# Reading a Recombinase Surface: Nanobody Edits, One Question at a Time

Some protein surfaces ask a binder to do two jobs at once. This one pairs a strongly basic patch, rich in lysine and arginine, with a greasy stretch of helix lined by isoleucine, valine and methionine. Acidic groups suit the first and snug nonpolar side chains suit the second, but a side chain that serves one can spoil the other.

The target is a Tyr recombinase domain-containing protein from Alphaproteobacteria; enzymes of this family cut and rejoin DNA. The binder is a nanobody, a single antibody domain that makes contact mainly through three loops, CDR1, CDR2 and CDR3. Every structure and every outcome below is computed; nothing has been measured.

Target sequence: MREGKAKVLSEQEFTRLLRVISVEQHAERNTAIIMMSFGLGLRVGEISTLIVGDVLNQNNAIRDHFQIRRANSKTNQNREVFLSNPKIQRALRTYLDWRRDHDPVAITQTSPLFRSQKGGAFTPNSLQQMMKRIFRRAGLPESVSSHSGRRSFATKLITGGIDIKSVSVLMGHRNISQTSEYCQSNPDVLRSAVVRAI

Starting nanobody: QVQLAESGGGLVQPGGSLRLSCSASGGIDQFDVVGWYRQAPGKQRELVASITIDESSSTNYADSVKGRFTISRDNVEKRVYLEMNNLKPEDTAVYYCNALDDEALYWGQGTQVTVSS

Residues are numbered sequentially along each chain, not by an antibody scheme.

In the starting model, the binder's D32 (CDR1) forms salt bridges with the target's K5 and R151, and D102 (CDR3) forms one with the target's R150. L100 (CDR3) sits among the target's I164, V167, S168, M171 and H173, while V33 (CDR1) rests against I158. Each variant below is built on the incumbent, the best design so far.

## D54Y/S58N

Q: Two CDR2 residues change. D54 lies against the target's V8, and S58 only grazes T159. What happens when the first becomes a large aromatic and the second a longer polar residue?

A: The variant scores below the incumbent, which stays. Y54 still touches V8, and N58 gains a hydrogen bond to T159. Nearby, however, T52 loses T155 and I53 loses its backbone hydrogen bond to R151. Perhaps the bulk of tyrosine disturbs the loop, though the pairing leaves this open.

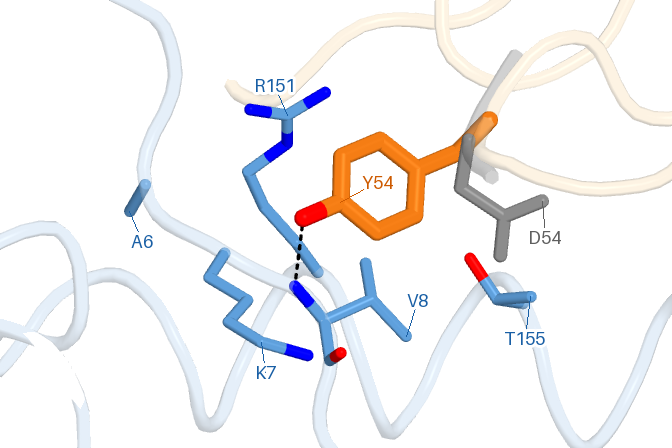
D54Y in close-up, with the old side chain in gray, the new one in orange and target residues including V8, R151 and T155 in blue. Throughout, dashed lines are the polar contacts of just the one model drawn; the text follows the consensus of the predictions, so the two can differ.

## G26P/Q30F

Q: Both edits fall in CDR1. G26 has no steady contact with the target, while Q30 makes a backbone hydrogen bond to the target's K5. Can proline and phenylalanine take their places?

A: The pair is expected to reduce affinity, so neither edit is kept. F30 merely brushes the target's R2 and K5, and the backbone hydrogen bond is gone. P26 still touches nothing. A plausible inference is that nonpolar phenylalanine has little to offer beside two basic residues.

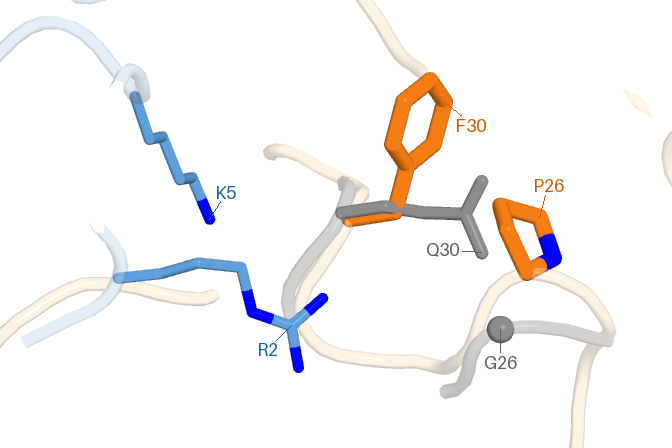
Q30F and G26P in close-up, with the target's R2 and K5.

## I53N/A104I

Q: In CDR2, I53 makes a backbone hydrogen bond to the target's R151. In CDR3, A104 lies at the edge of H173. What if the first turns polar and the second grows?

A: This variant comes out behind in the prediction, and the incumbent holds. N53 has no steady contact, and I104 touches H173 no more firmly than alanine did. D102 gains a hydrogen bond to the target's H147, but D32 loses its salt bridge with K5. With gains and losses mixed, the contacts do not settle the cause.

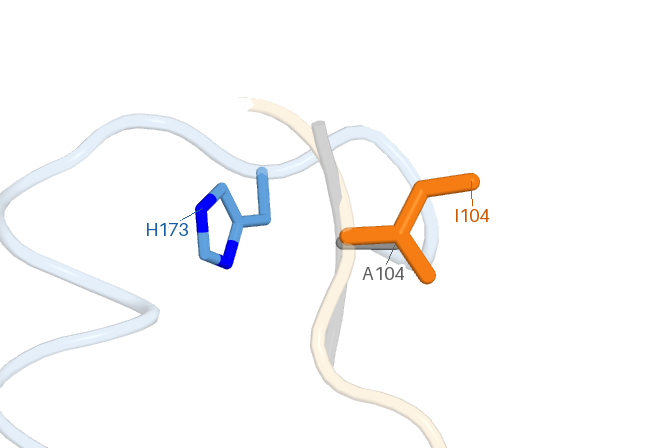
A104I in close-up beside the target's H173.

## F31W/A99L

Q: F31 (CDR1) makes a backbone hydrogen bond to the target's K5; A99 (CDR3) has no steady contact. Both become larger nonpolar residues. Does the extra size find a use?

A: The calculation disfavors the change, and the incumbent is unchanged. W31 keeps the backbone hydrogen bond to K5, and L99 still reaches nothing. Elsewhere, I53 loses R151 and L100 loses M171. The added bulk may unsettle neighbors without earning contacts of its own, but which edit matters more is unknown.

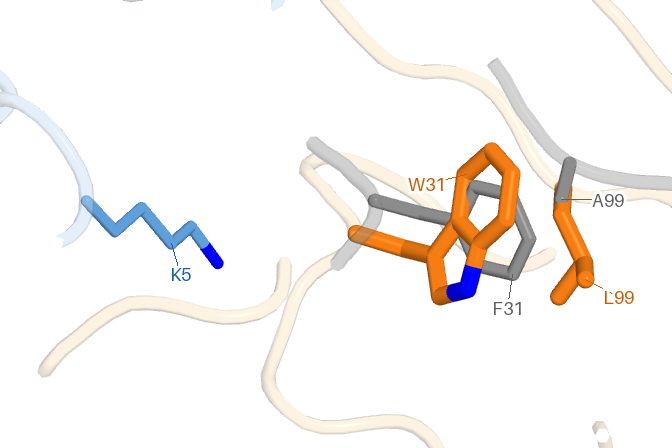
F31W and A99L in close-up, with the target's K5.

## E55G/L100D

Q: E55 (CDR2) lies loosely near the target's K7. L100 (CDR3) is surrounded by I164, V167, S168, M171 and H173. What follows from removing one acid and placing another where the leucine was?

A: The modelled interface deteriorates sharply, and the incumbent remains. The prediction no longer places the binder reliably, so new contacts cannot be read. The likely reason is a charged aspartate in a largely nonpolar setting, although losing E55 beside a lysine could contribute.

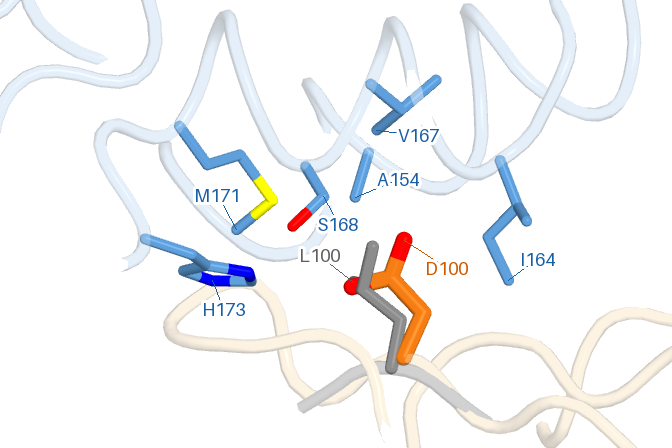
L100D laid onto the earlier design's pose, with target residues including I164, V167 and M171.

## L100F/D101Y

Q: Now L100 becomes phenylalanine, which is still nonpolar but larger. Next to it in CDR3, D101, whose backbone hydrogen bonds to the target's H173, becomes tyrosine. Is greasy character enough at position 100?

A: The variant scores far below the incumbent, which is retained. Again the model gives no dependable placement, so there are no new contacts to interpret. One inference is that two large aromatics are too bulky for this spot, but the test cannot separate them.

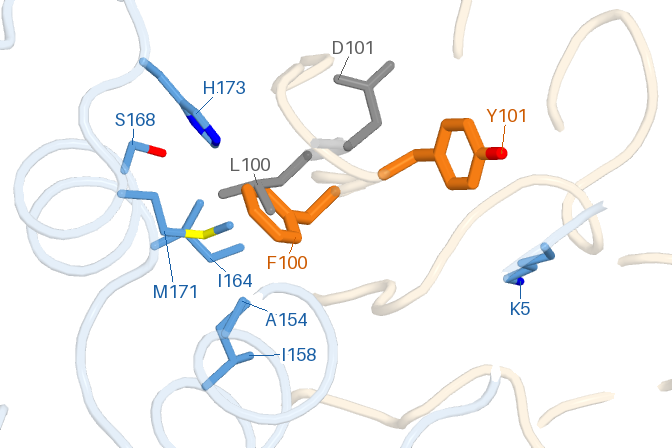
L100F and D101Y in close-up, with target residues including I164, M171 and H173.

## F31Y/L100R

Q: F31, with its backbone hydrogen bond to the target's K5, gains a hydroxyl as tyrosine. L100, amid the same nonpolar cluster, becomes a long basic arginine. Does the surface tolerate that?

A: Predicted affinity falls heavily, and neither edit survives. The binder's position is once more too uncertain to list contacts. Arginine is both larger than leucine and positively charged, a doubtful match for a nonpolar niche on a basic surface. The F31Y contribution stays hidden.

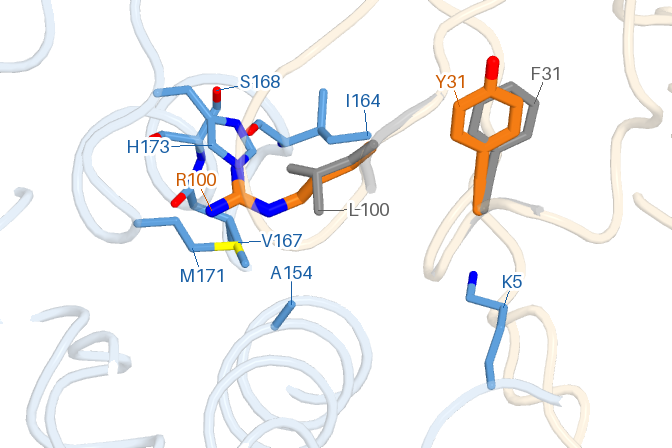
L100R and F31Y laid onto the earlier design's pose, with target residues including K5, I164 and M171.

## V33I/S58A

Q: V33 (CDR1) touches the target's I158, and S58 (CDR2) grazes T159. The first grows slightly and the second loses its hydroxyl. Are such small edits noticeable?

A: They are: this variant scores above the incumbent and replaces it, so I33 and A58 are carried forward. I33 now reaches the target's A154, I158 and I164, while A58 still only grazes T159. The slightly larger nonpolar side chain probably fills the helix surface better, though S58A may share the credit.

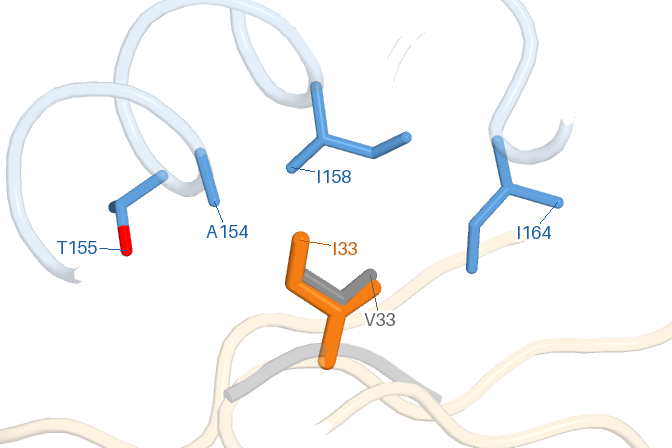
V33I in close-up against the target's A154, T155, I158 and I164.

## I33M/A104S

Q: I33 now spans the target's A154, I158 and I164, and A104 skims H173. Would a longer, unbranched methionine and a small polar serine do better?

A: The calculation strongly disfavors them, and the incumbent keeps its place. M33 touches T155 and I158 but loses A154 and I164. S104 reaches N175. Y37 also loses its hydrogen bond to the target's D163, and E103 its salt bridge with R43. Methionine's different shape may fit the helix less well, with serine's share unresolved.

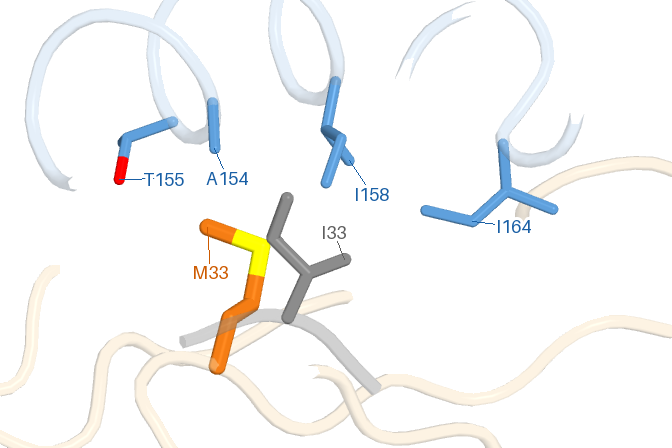
I33M in close-up, with the target's A154, T155, I158 and I164.

## I53V/E55F

Q: Both edits are in CDR2. I53 holds the target's R151 through a backbone hydrogen bond, and E55 sits loosely by K7. What if the first is trimmed and the second swaps its charge for an aromatic ring?

A: The result falls behind the incumbent, which stands. V53 now makes its backbone hydrogen bond to K5, and F55 lies against S10. Meanwhile E103 loses its salt bridge with the target's R43, and W107 loses K165. Removing a negative charge from a basic neighborhood may be part of the cost.

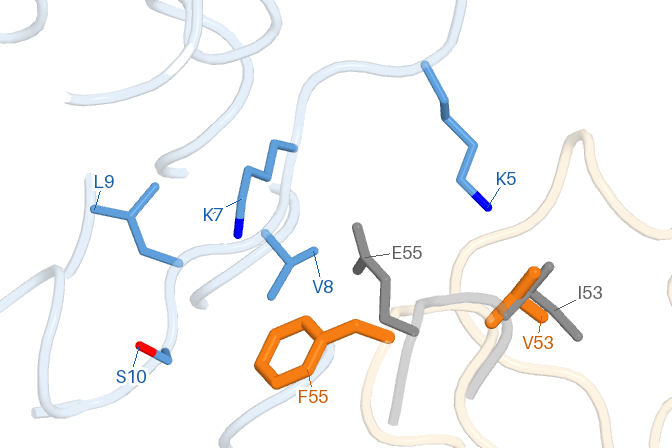
I53V and E55F in close-up, with target residues including K5, K7 and S10.

## E55S/A104L

Q: E55, near the target's K7, becomes a small neutral serine. A104, at the edge of H173, becomes a bulkier leucine. Which way does the balance tip?

A: Down, and by a large margin; the incumbent is untouched. S55 has no steady contact, while L104 finds N175. Y37 loses its hydrogen bond to the target's D163, and I53 loses R151. Lost charge at 55 and added bulk at 104 are both reasonable suspects, and this variant cannot choose between them.

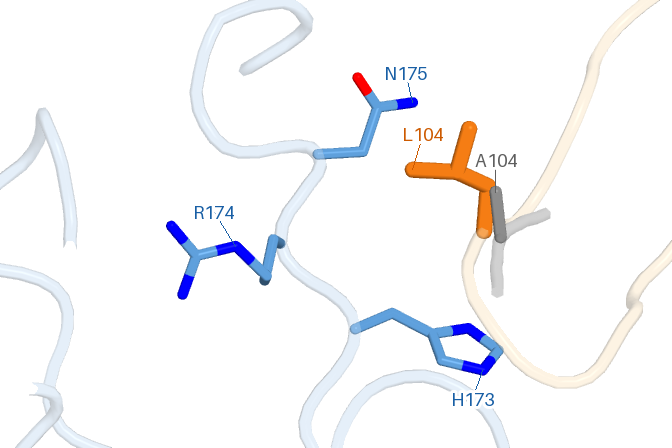
A104L in close-up, with the target's H173, R174 and N175.

## I33V/I53Y

Q: Position 33 returns to the smaller valine, giving up some of the isoleucine that meets the target's A154, I158 and I164. I53, bonded through its backbone to R151, becomes a large tyrosine. Can the new ring compensate?

A: The modelled interface becomes much worse, so both edits are dropped. V33 keeps I158 and I164 but loses A154; Y53 only skims K5. D102 and E103 also lose contacts with the target's R43. Valine's smaller size may explain the thinner contact at 33, but the tyrosine could be equally to blame.

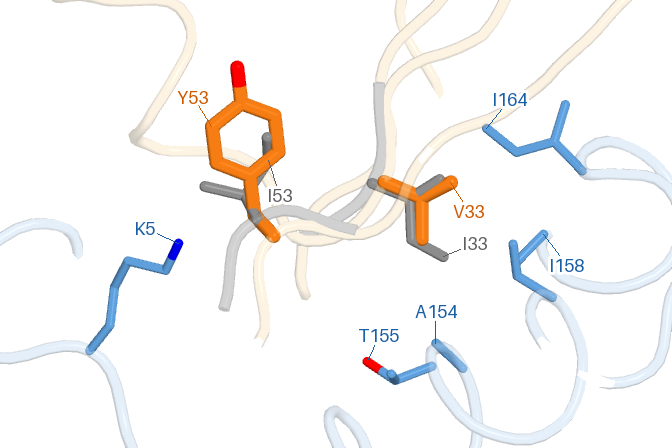
I33V and I53Y in close-up, with target residues including K5, A154, I158 and I164.

## I53M/A104G

Q: I53, with its backbone hydrogen bond to the target's R151, becomes methionine. A104, skimming H173, loses its side chain altogether as glycine. Is anything gained by this exchange?

A: The variant comes out ahead in the prediction and becomes the incumbent, carrying M53 and G104 forward. G104 now makes a backbone hydrogen bond to H173. M53 has no steady contact, and E103 loses its salt bridge with R43. Glycine's small size may let the backbone approach the target, but the two edits are not separated.

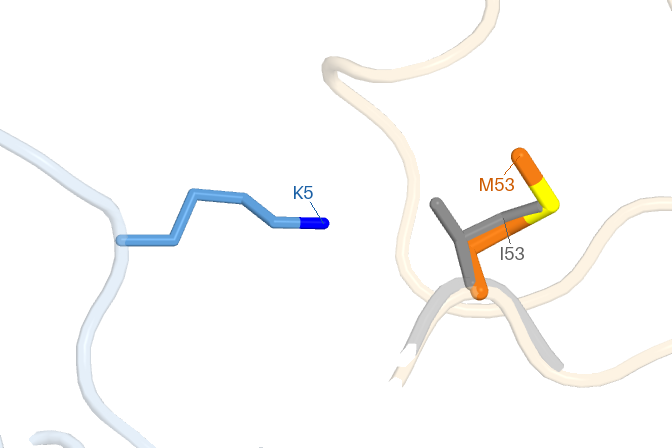
I53M in close-up, with the target's K5.

## I33L/G104A

Q: I33 contacts the target's A154, I158 and I164; leucine has the same size but a different shape. G104, hydrogen bonded through its backbone to H173, goes back to alanine. How fine are the tolerances?

A: Apparently fine, since the variant scores far below the incumbent, which stays. L33 keeps only I158, and A104 loses its hydrogen bond to H173. L100 also loses V167. Shape at 33 and size at 104 are both plausible causes, and they remain entangled.

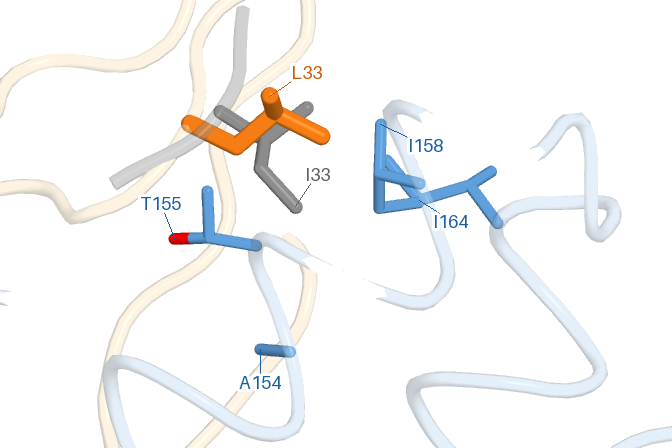
I33L in close-up, with the target's A154, T155, I158 and I164.

## A58P/G104T

Q: A58 (CDR2) lies against the target's T159, and G104 (CDR3) keeps its backbone hydrogen bond to H173. What do a rigid proline and a branched threonine bring?

A: A steep predicted loss, leaving the incumbent in place. P58 has no steady contact, and T104 only grazes H173. N60 loses its hydrogen bond to the backbone of I158. E103 does regain its salt bridge with R43, yet that is not enough. Added bulk at 104 may again be unwelcome, but proline could matter as much.

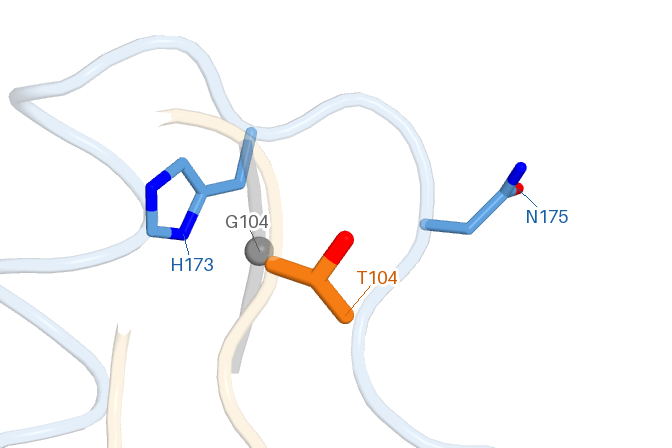
G104T in close-up, with the target's H173 and N175.

## D29E/D32L

Q: In CDR1, D29 makes a backbone hydrogen bond to the target's K5, and D32 both touches R151 and forms a salt bridge with it. One acid lengthens; the other becomes nonpolar. How much does that charge count?

A: Less than expected: the variant ranks about level with the incumbent, which is kept. E29 loses K5, and L32 touches R151 without the salt bridge. D102, however, shifts its own salt bridge from R150 to R151. That substitute charge pairing may offset the loss.

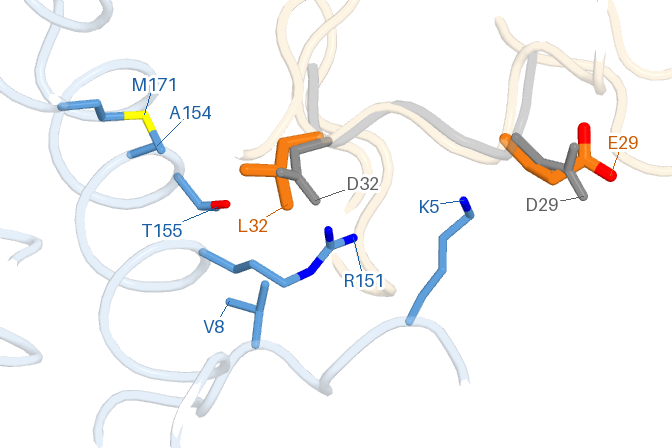
D32L and D29E in close-up, with target residues including K5, R151 and M171.

## F31W/S50K

Q: Tryptophan returns at position 31, where F31 makes a backbone hydrogen bond to the target's K5. S50 (CDR2), just grazing I158, becomes a long basic lysine. Does more reach help?

A: The pair is expected to reduce affinity, and the incumbent stays. W31 keeps its bond to K5. K50 touches I158 and hydrogen bonds to the backbone of I162, but N60 loses its hydrogen bond to the backbone of I158. The contacts gained and lost do not explain the result clearly.

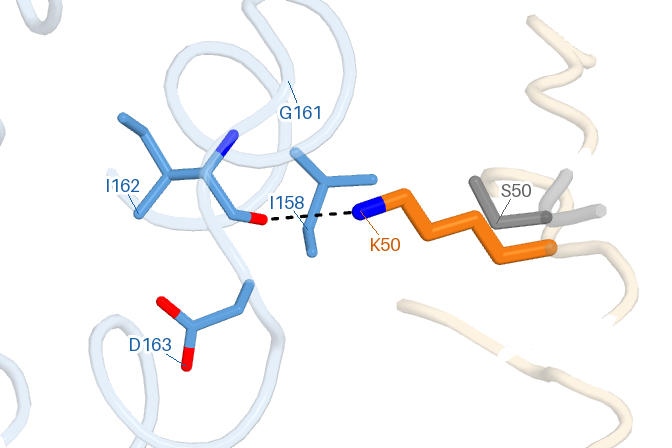
S50K in close-up, with the target's I158, G161, I162 and D163.

## The best design

The overall best is the starting nanobody with V33I, S58A, I53M and A104G, and it is predicted to be far better than the start.

Final nanobody: QVQLAESGGGLVQPGGSLRLSCSASGGIDQFDIVGWYRQAPGKQRELVASITMDESSATNYADSVKGRFTISRDNVEKRVYLEMNNLKPEDTAVYYCNALDDEGLYWGQGTQVTVSS

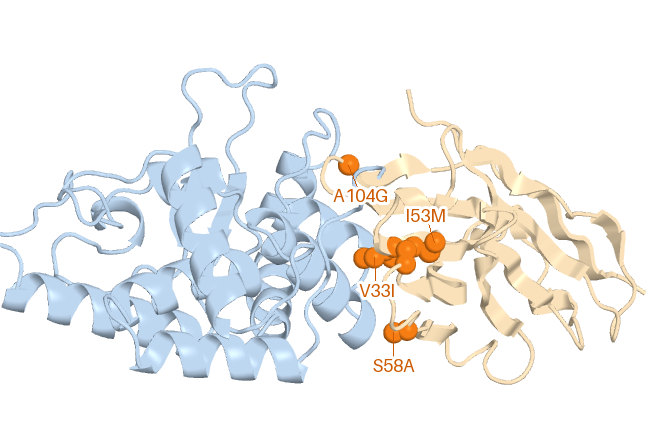
The whole final complex, with the target in pale blue, the binder in pale orange and the side chains that differ from the start as orange spheres.

## What this target wants from a binder

The predictions favor a compact nonpolar core facing the target's helices. L100 is its center, touching I164, V167, S168, M171 and H173. Aspartate, phenylalanine and arginine there all accompany severe losses, so leucine looks best kept, even though each came with a second edit. At 33, isoleucine is favored: valine, leucine and methionine all fare worse in its place, again never alone.

Around that core, acids suit the basic patch. D102 pairs with R150, and D32 with R151, though D32 seems replaceable when D102 can shift. Keeping E55 near K7 is also prudent, since every neutral replacement belongs to a losing variant.

Where the loops come close, small is safer. Glycine at 104 is favored, while alanine, serine, threonine, leucine and isoleucine appear only in weaker designs. Alanine at 58 does well beside T159; asparagine and proline do not. Methionine at 53 belongs to the best design without a steady contact, so its role is unclear.

What to avoid, then, is charge or extra bulk at 100, large side chains at 104, and trust in any single new contact: several variants gain one and still lose overall. Because the edits were always paired, testing them singly is the natural next step.